Q: What surface does this binder cover on its target, the catalytic chain of chloroplast ferredoxin-thioredoxin reductase from green plants?

A: The binder, a helical miniprotein of 65 residues, lies across a valine-bearing helix and several loops that mix nonpolar, polar and charged side chains. All the structures and effects on binding discussed here are computed by a structure prediction model, and none is measured in a laboratory.

Q: The target sequence is: MMSMASTTASPFCPSPMPRGRKCTVRVQAGAAGADASDKSLEIMRKFSEQYARRSNTFFCSEKSVTAVVIKGLADHKDQLGAPLCPCRHYDDKAAEVAQGFWNCPCVPMRERKECHCMLFLTPDNDFAGQDQAITLEEIKDATSKI

The starting binder, our first incumbent, is: PPEELMEKFPADYEFAYFLMRVMREKGASFRMPLYYLSNVRREYPDDPEAQRFVDIMLERADEMQ

Predicted starting complex, target first:
Amino acid sequence: MMSMASTTASPFCPSPMPRGRKCTVRVQAGAAGADASDKSLEIMRKFSEQYARRSNTFFCSEKSVTAVVIKGLADHKDQLGAPLCPCRHYDDKAAEVAQGFWNCPCVPMRERKECHCMLFLTPDNDFAGQDQAITLEEIKDATSKI
Amino acid sequence: PPEELMEKFPADYEFAYFLMRVMREKGASFRMPLYYLSNVRREYPDDPEAQRFVDIMLERADEMQ
Repeated sequence: MMSMASTTASPFCPSPMPRGRKCTVRVQAGAAGADASDKSLEIMRKFSEQYARRSNTFFCSEKSVTAVVIKGLADHKDQLGAPLCPCRHYDDKAAEVAQGFWNCPCVPMRERKECHCMLFLTPDNDFAGQDQAITLEEIKDATSKI
Repeated sequence: PPEELMEKFPADYEFAYFLMRVMREKGASFRMPLYYLSNVRREYPDDPEAQRFVDIMLERADEMQ
């Protein structure tokens, strides 16, 4: 339930206060929920660049696709503790995270270079672009209009 | 209707629709969203709701083109 996440603080230990209605309230003052999202965005951005280079794959010819997928990975990392693929339906996301098959880089990608989200595309794929790099600002710009 | 699709397959709906919008705004063919939808169909082979979802999204793609 959405309302359960608003502004509740745990008195159990000196852990950070829960986020409020705008996510900024759940963390201590200052670097609020935006910083947590930024940290996961940067982690997933760096991972994506490094994995594209290591796997000899390229980001999508449409950079907004790359941006949206990296944002989705970061959201799942924040919400689930793992970068579960953001472009699929799951009956039980916690169970899928525990199994790991669809945690990025997923088994199909690691074994066959098949990325359902079109984040990592082989050079011969019609939708592969020329880039293996994307900046944090590019991700924020492409996803800010959501 | 979009509400029903978003409740059952929210991530798949949002991503497919996003791809369709991007292609339409560029005046490009819908090869990319169709590629994604074919992957969705293959990933849920025993889920009749997922198959119906893909069918609906394919009709939506045809209408948007």

Binder M20, in helix 2, has no steady contact with the target. What does M20I do?

A: Predicted affinity decreases sharply, and the variant cannot be placed on the target with confidence. Contacts do not explain this; branched isoleucine may disturb the binder's own helix.

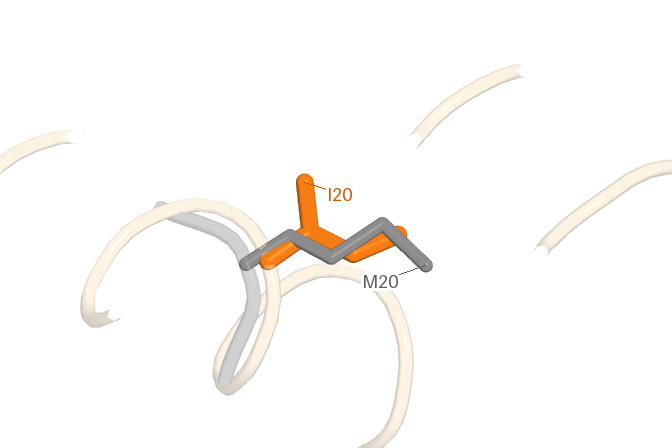
M20I laid onto the incumbent's pose, with the old side chain gray and the new one orange; target residues, blue in close-ups, are too distant to appear. Each close-up shows one of several predicted models, with close polar atoms joined by dashes; the text follows the consensus of the predictions, so the two can differ.

Q: Binder Y36, in helix 3, hydrogen-bonds to the backbone of target C87 and rests against H116. How does Y36L fare?

A: It brings a large predicted loss, with no reliable pose. Leucine has neither the hydroxyl for that bond nor a flat ring to lay against histidine, and either could matter.

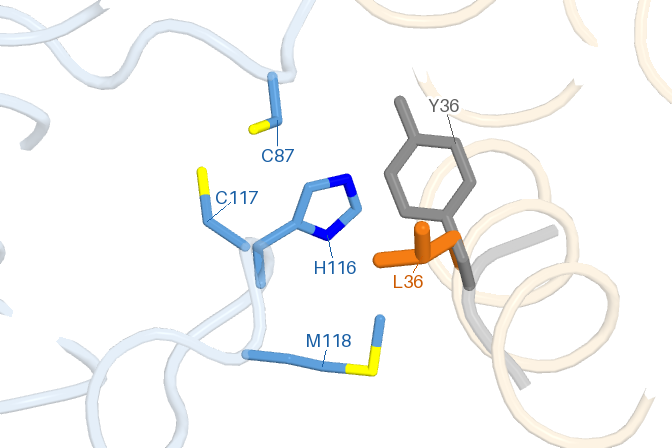
Y36L laid onto the incumbent's pose, with target C87, H116, C117 and M118.

Q: Binder F15, in helix 2, sits against target V65, V69, C87 and C117. What about F15M?

A: Predicted binding is reduced. Methionine only grazes V65, V69 and C117, and the pose shifts. Binder A11 now meets target C87, while binder D12 trades target R88 and H89 for a hydrogen bond to H116. A flexible chain probably fills this nonpolar site less well than a ring.

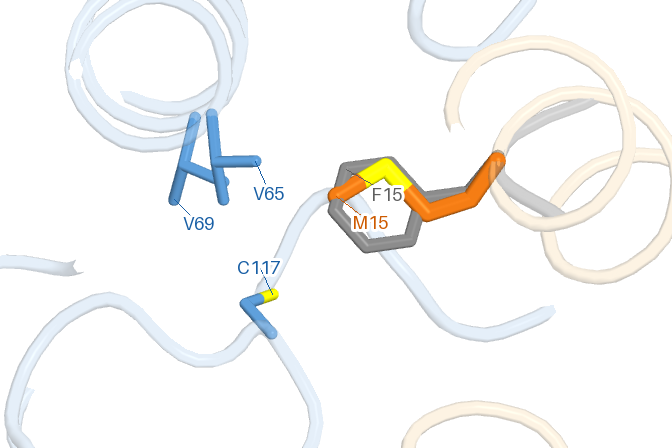
F15M with target V65, V69 and C117, the old binder laid onto the new pose.

Q: And F15I, replacing the ring that touches those valines and cysteines with a branched side chain?

A: The calculation strongly disfavors it and finds no dependable placement. Isoleucine is hydrophobic but shorter, which suggests that the site also demands reach and shape.

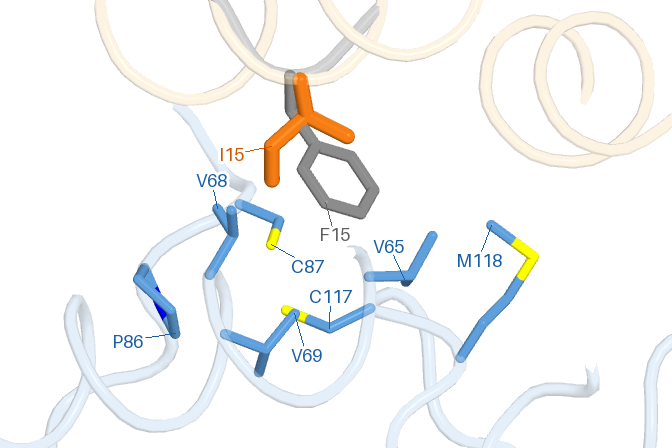
F15I laid onto the incumbent's pose, with target residues including V65, V69, C87 and C117.

Q: One turn along helix 2, binder F18 covers target S64, V65 and V68. What happens with F18L?

A: Predicted binding is greatly reduced, and the binder's position becomes uncertain. Leucine likely covers too little of the target helix to replace a broad aromatic face.

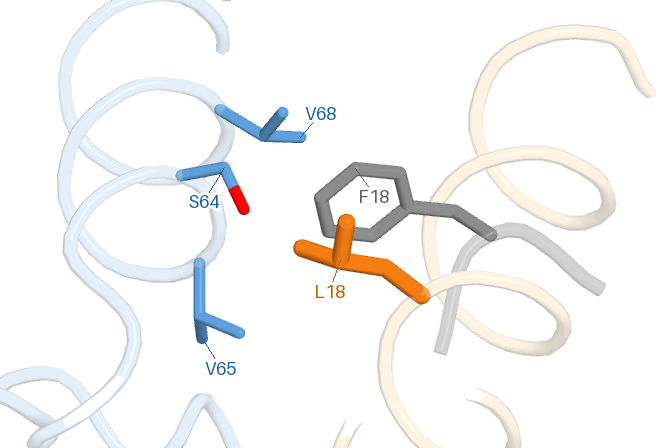
F18L beside target S64, V65 and V68.

Q: Back at binder F15, among target V65, V69, C87 and C117, what does F15Q give?

A: A large predicted loss, without a trustworthy pose. Burying an amide costs it its hydrogen bonds to water, and this mostly nonpolar site probably offers little in return.

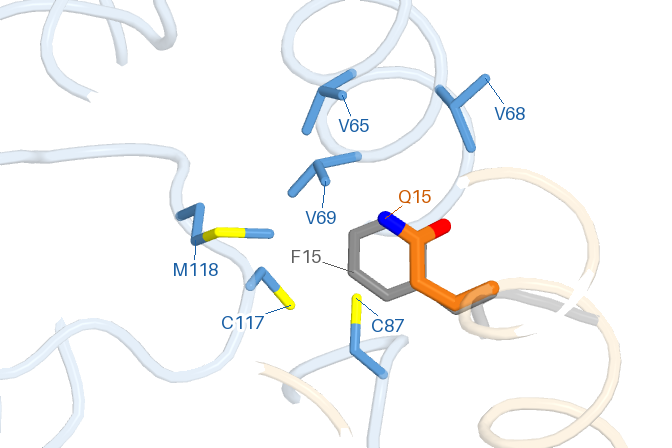
F15Q laid onto the incumbent's pose, with target residues including V65, V69, C87 and C117.

Q: Binder A11, in helix 2, just brushes target P86 and R88. How is A11S received?

A: Predicted affinity decreases steeply, and no convincing complex emerges. Such light contacts hardly explain it, though serine's added polarity and weaker helix preference could both contribute.

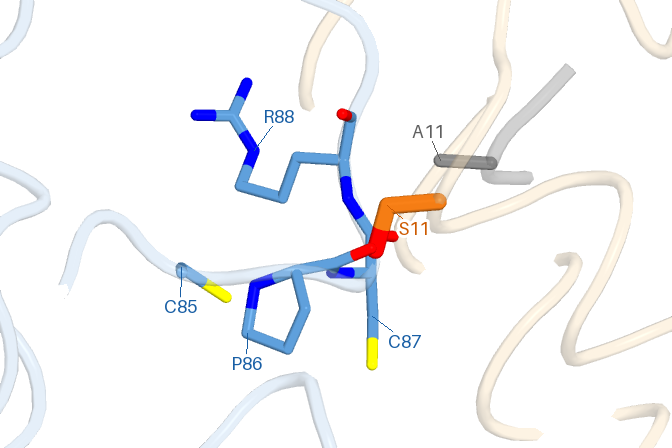
A11S laid onto the incumbent's pose, with target C85, P86, C87 and R88.

Q: Y36T puts another hydroxyl-bearing residue where the binder's tyrosine meets target H116 and the C87 backbone. What follows?

A: It is heavily disfavored by the calculation, leaving the pose unresolved. Threonine presumably holds its hydroxyl too close to the helix to reach C87, and it lacks the ring.

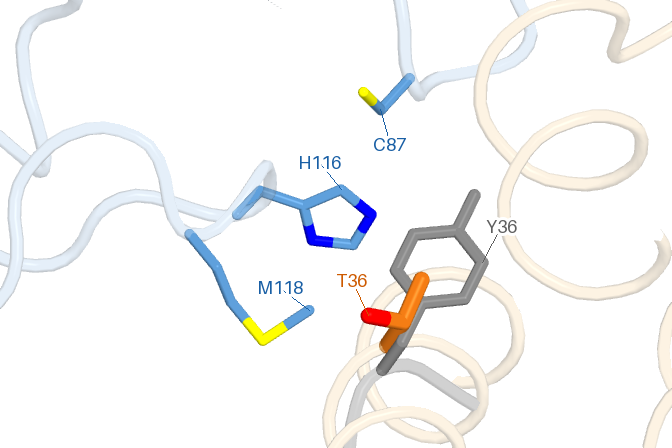
Y36T laid onto the incumbent's pose, with target C87, H116 and M118.

Q: Binder P45 lies in the loop after helix 3, without lasting target contact. What does P45A do?

A: Predicted binding is improved, and this variant becomes the incumbent. Alanine has no steady contact either, but neighboring binder Y44 now leans on target R88. Removing proline's backbone constraint may let the loop settle closer.

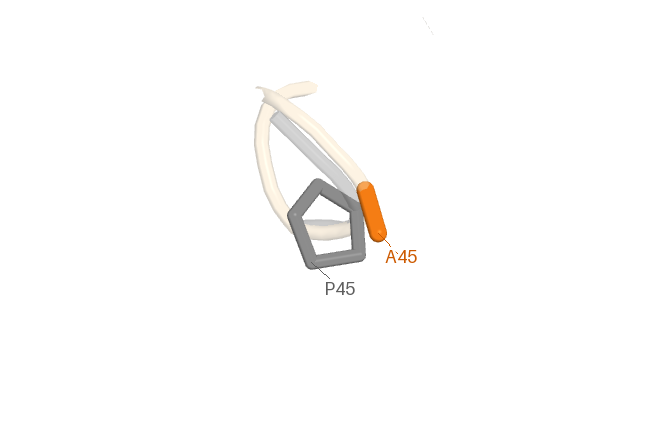
P45A, the old binder laid onto the new pose, with no target residue near enough to draw.

Q: With P45A carried forward, what about A28I, at a binder loop position that makes no steady target contact?

A: The predicted loss is large, and the variant has no reliable placement. Contacts offer no explanation; a bulky, branched residue may fit poorly in the turn between helices 2 and 3.

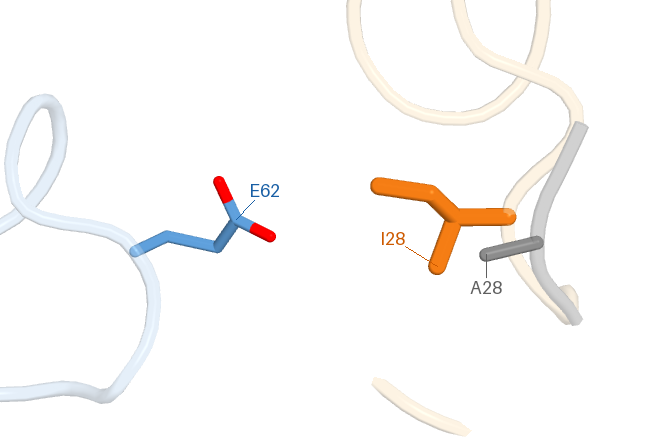
A28I laid onto the incumbent's pose, with target E62.

Q: Y36W enlarges the binder's ring beside target H116 and the C87 backbone. How does that compare?

A: Predicted affinity decreases greatly, and the pose is again in doubt. Tryptophan is bulkier and holds its hydrogen-bond donor elsewhere. Together with leucine and threonine, it suggests a need for tyrosine's particular combination of ring size and terminal hydroxyl.

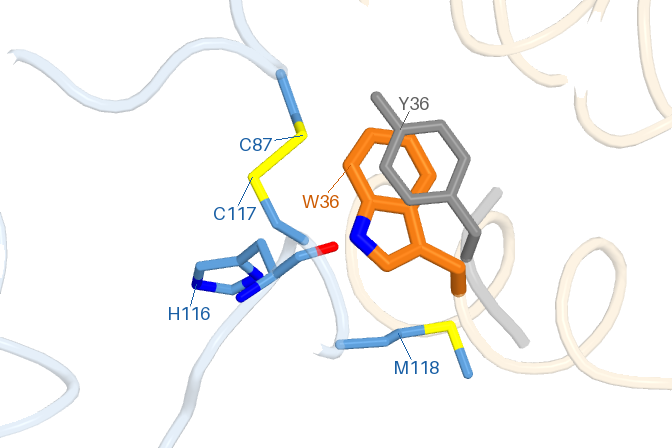
Y36W laid onto the incumbent's pose, with target C87, H116, C117 and M118.

Q: Binder R31, in helix 3, lies against target D126 and F127 and forms a salt bridge with D126. What comes of reversing its charge with R31D?

A: Predicted binding is essentially unchanged, so the incumbent keeps arginine. Aspartate still touches F127 but loses D126, implying that the salt bridge is dispensable, perhaps because water competes for those charges.

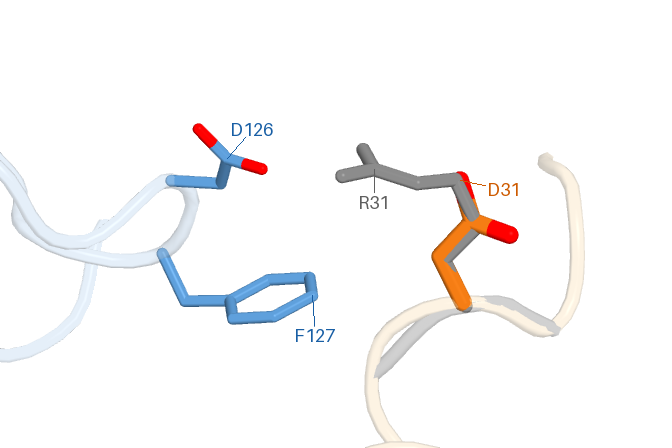
R31D beside target D126 and F127.

Q: F18E puts a charge where the binder's ring covers target S64, V65 and V68. What is the result?

A: A large predicted loss, with no well-defined complex. Glutamate is probably a poor partner for valines and, like leucine, cannot supply the ring's broad surface.

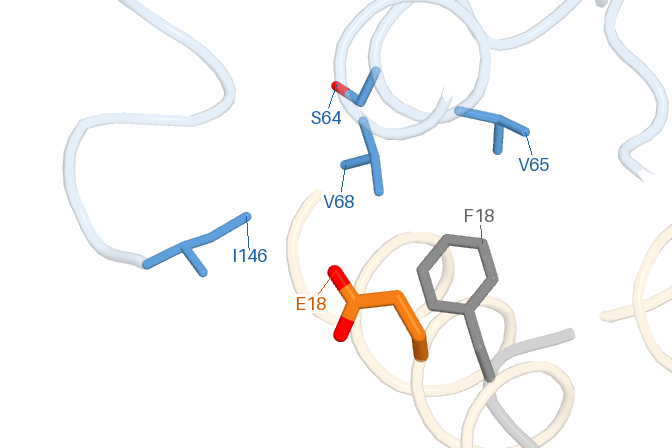
F18E beside target S64, V65, V68 and I146.

Q: What if a neutral amide replaces the binder arginine that meets target D126 and F127, as in R31N?

A: Predicted binding is sharply reduced. Asparagine keeps F127 and loses D126, just as aspartate does, so the contacts leave the difference unexplained. The missing salt bridge alone cannot be blamed.

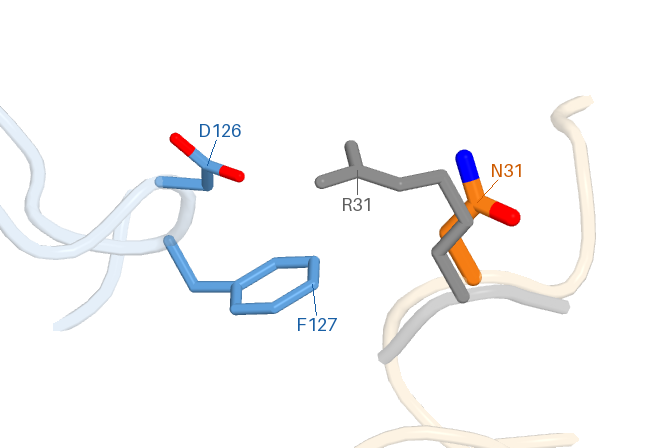
R31N beside target D126 and F127.

Q: F15H offers a different ring where the binder's phenylalanine touches target V65, V69, C87 and C117. How does it do?

A: The calculation strongly disfavors it and yields no credible pose. Histidine is smaller and more polar. Taken together, the edits here suggest that size, shape and hydrophobicity all count.

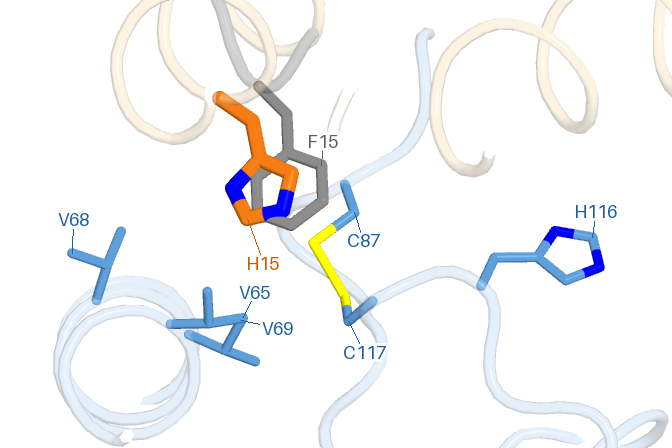
F15H with target residues including V65, V69, C87 and C117.

Q: Binder Y13, in helix 2, makes only glancing contact with target M17. What about Y13V?

A: Predicted affinity decreases. Valine has no steady target contact. Losing that light touch may matter, or valine may support the binder's helix less well.

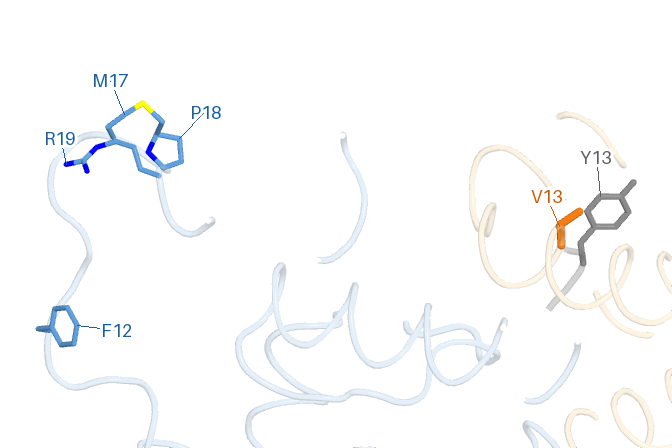
Y13V with target F12, M17, P18 and R19.

Q: Binder D46 follows A45 in the loop and likewise lacks steady target contact. What does D46G give?

A: A predicted gain, making P45A/D46G the incumbent. Glycine adds no contact, and binder R31 loses its packing against target D126, so contacts do not account for the gain. Glycine may allow a more relaxed loop conformation.

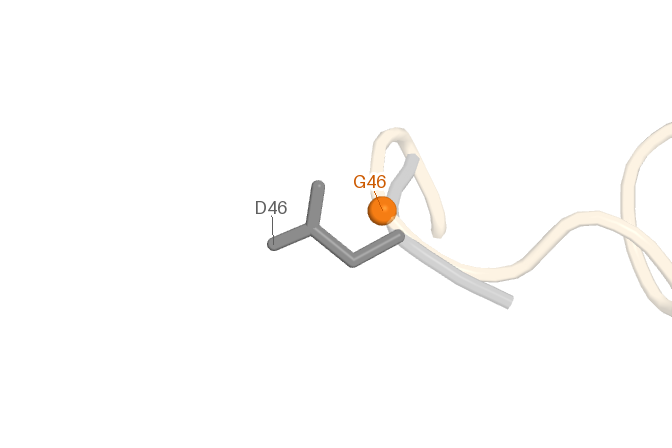
D46G, with no target residue close enough to show.

Q: Binder E59, in helix 4, has no consistent partner on the target. What is the effect of E59R?

A: Predicted binding is reduced. Arginine finds no partner there either, so the cause is unclear; reversing the charge might upset interactions within the binder.

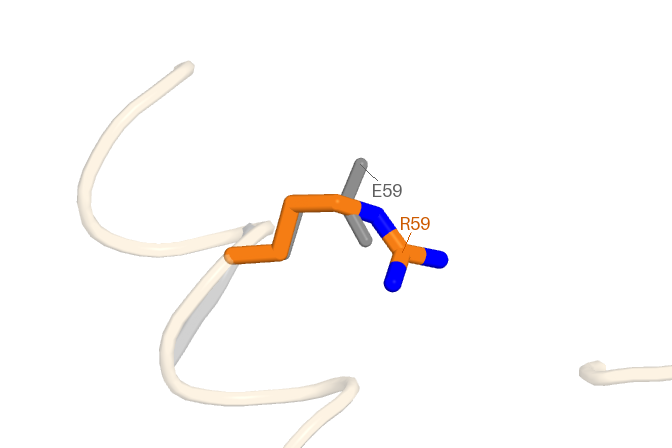
E59R, the old binder laid onto the new pose, with no target residue within drawing range.

Q: Binder D12, in helix 2, hydrogen-bonds to the backbone of target H89. What happens with D12N?

A: Predicted affinity increases, and the edit joins the incumbent. Asparagine keeps the bond and also rests against target R88. Elsewhere, binder L19, N39 and E43 gain contact with target M118, H116 and W102, respectively. Binder F15 loses target V65, and binder Y36 loses its packing and a hydrogen bond with target H116. The neutral amide may let the interface resettle, though no single contact can take the credit.

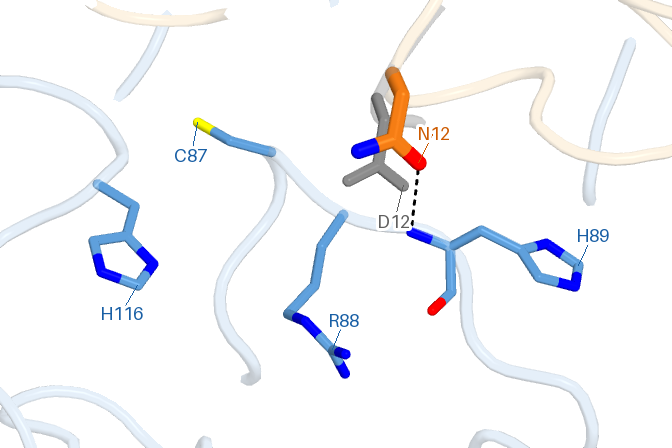
D12N beside target C87, R88, H89 and H116.

Q: Which design is best overall?

A: D12N/P45A/D46G, which has a confidently modelled interface and a large predicted gain over the start. Its sequence is: PPEELMEKFPANYEFAYFLMRVMREKGASFRMPLYYLSNVRREYAGDPEAQRFVDIMLERADEMQ

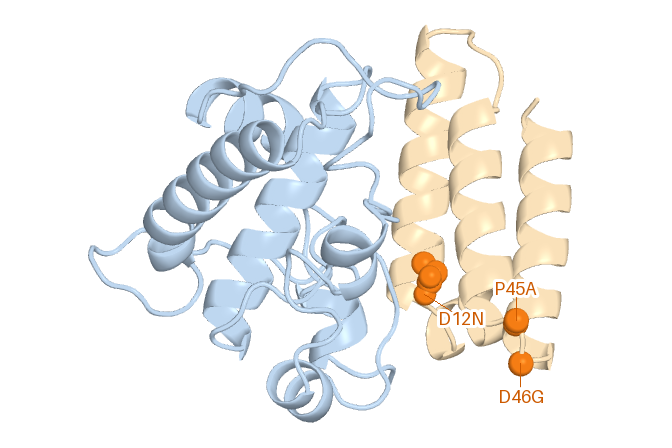
The whole final complex, with the target pale blue, the binder pale orange and side chains that differ from the start as orange spheres.

Q: What does this target want from a binder?

A: The predictions favor three aromatic anchors. In the final model, binder F15 sits among target F12, V69, C87, C117 and M118. Binder F18 covers target S64, V65, V68 and I146, and binder Y36 hydrogen-bonds to the backbone of target C87. Every replacement tried at these positions brings a predicted loss, including other rings at 15 and 36.

Around them, binder L19, M32 and Y35 cover target M118, while binder K26, R42 and E43 form salt bridges with target E62, E114 and R88, respectively, although no variant tests those positions. At binder position 12, the calculation prefers a neutral amide to an acid beside target R88 and H89. At binder position 31, it accepts arginine or aspartate but disfavors asparagine.

Residues with little or no target contact matter too. The predictions favor alanine at 45 and glycine at 46 in the binder's loop. They argue against serine at 11, arginine at 59, and the beta-branched residues tried at 13, 20 and 28, plausibly because the anchors depend on the fold that holds them in place.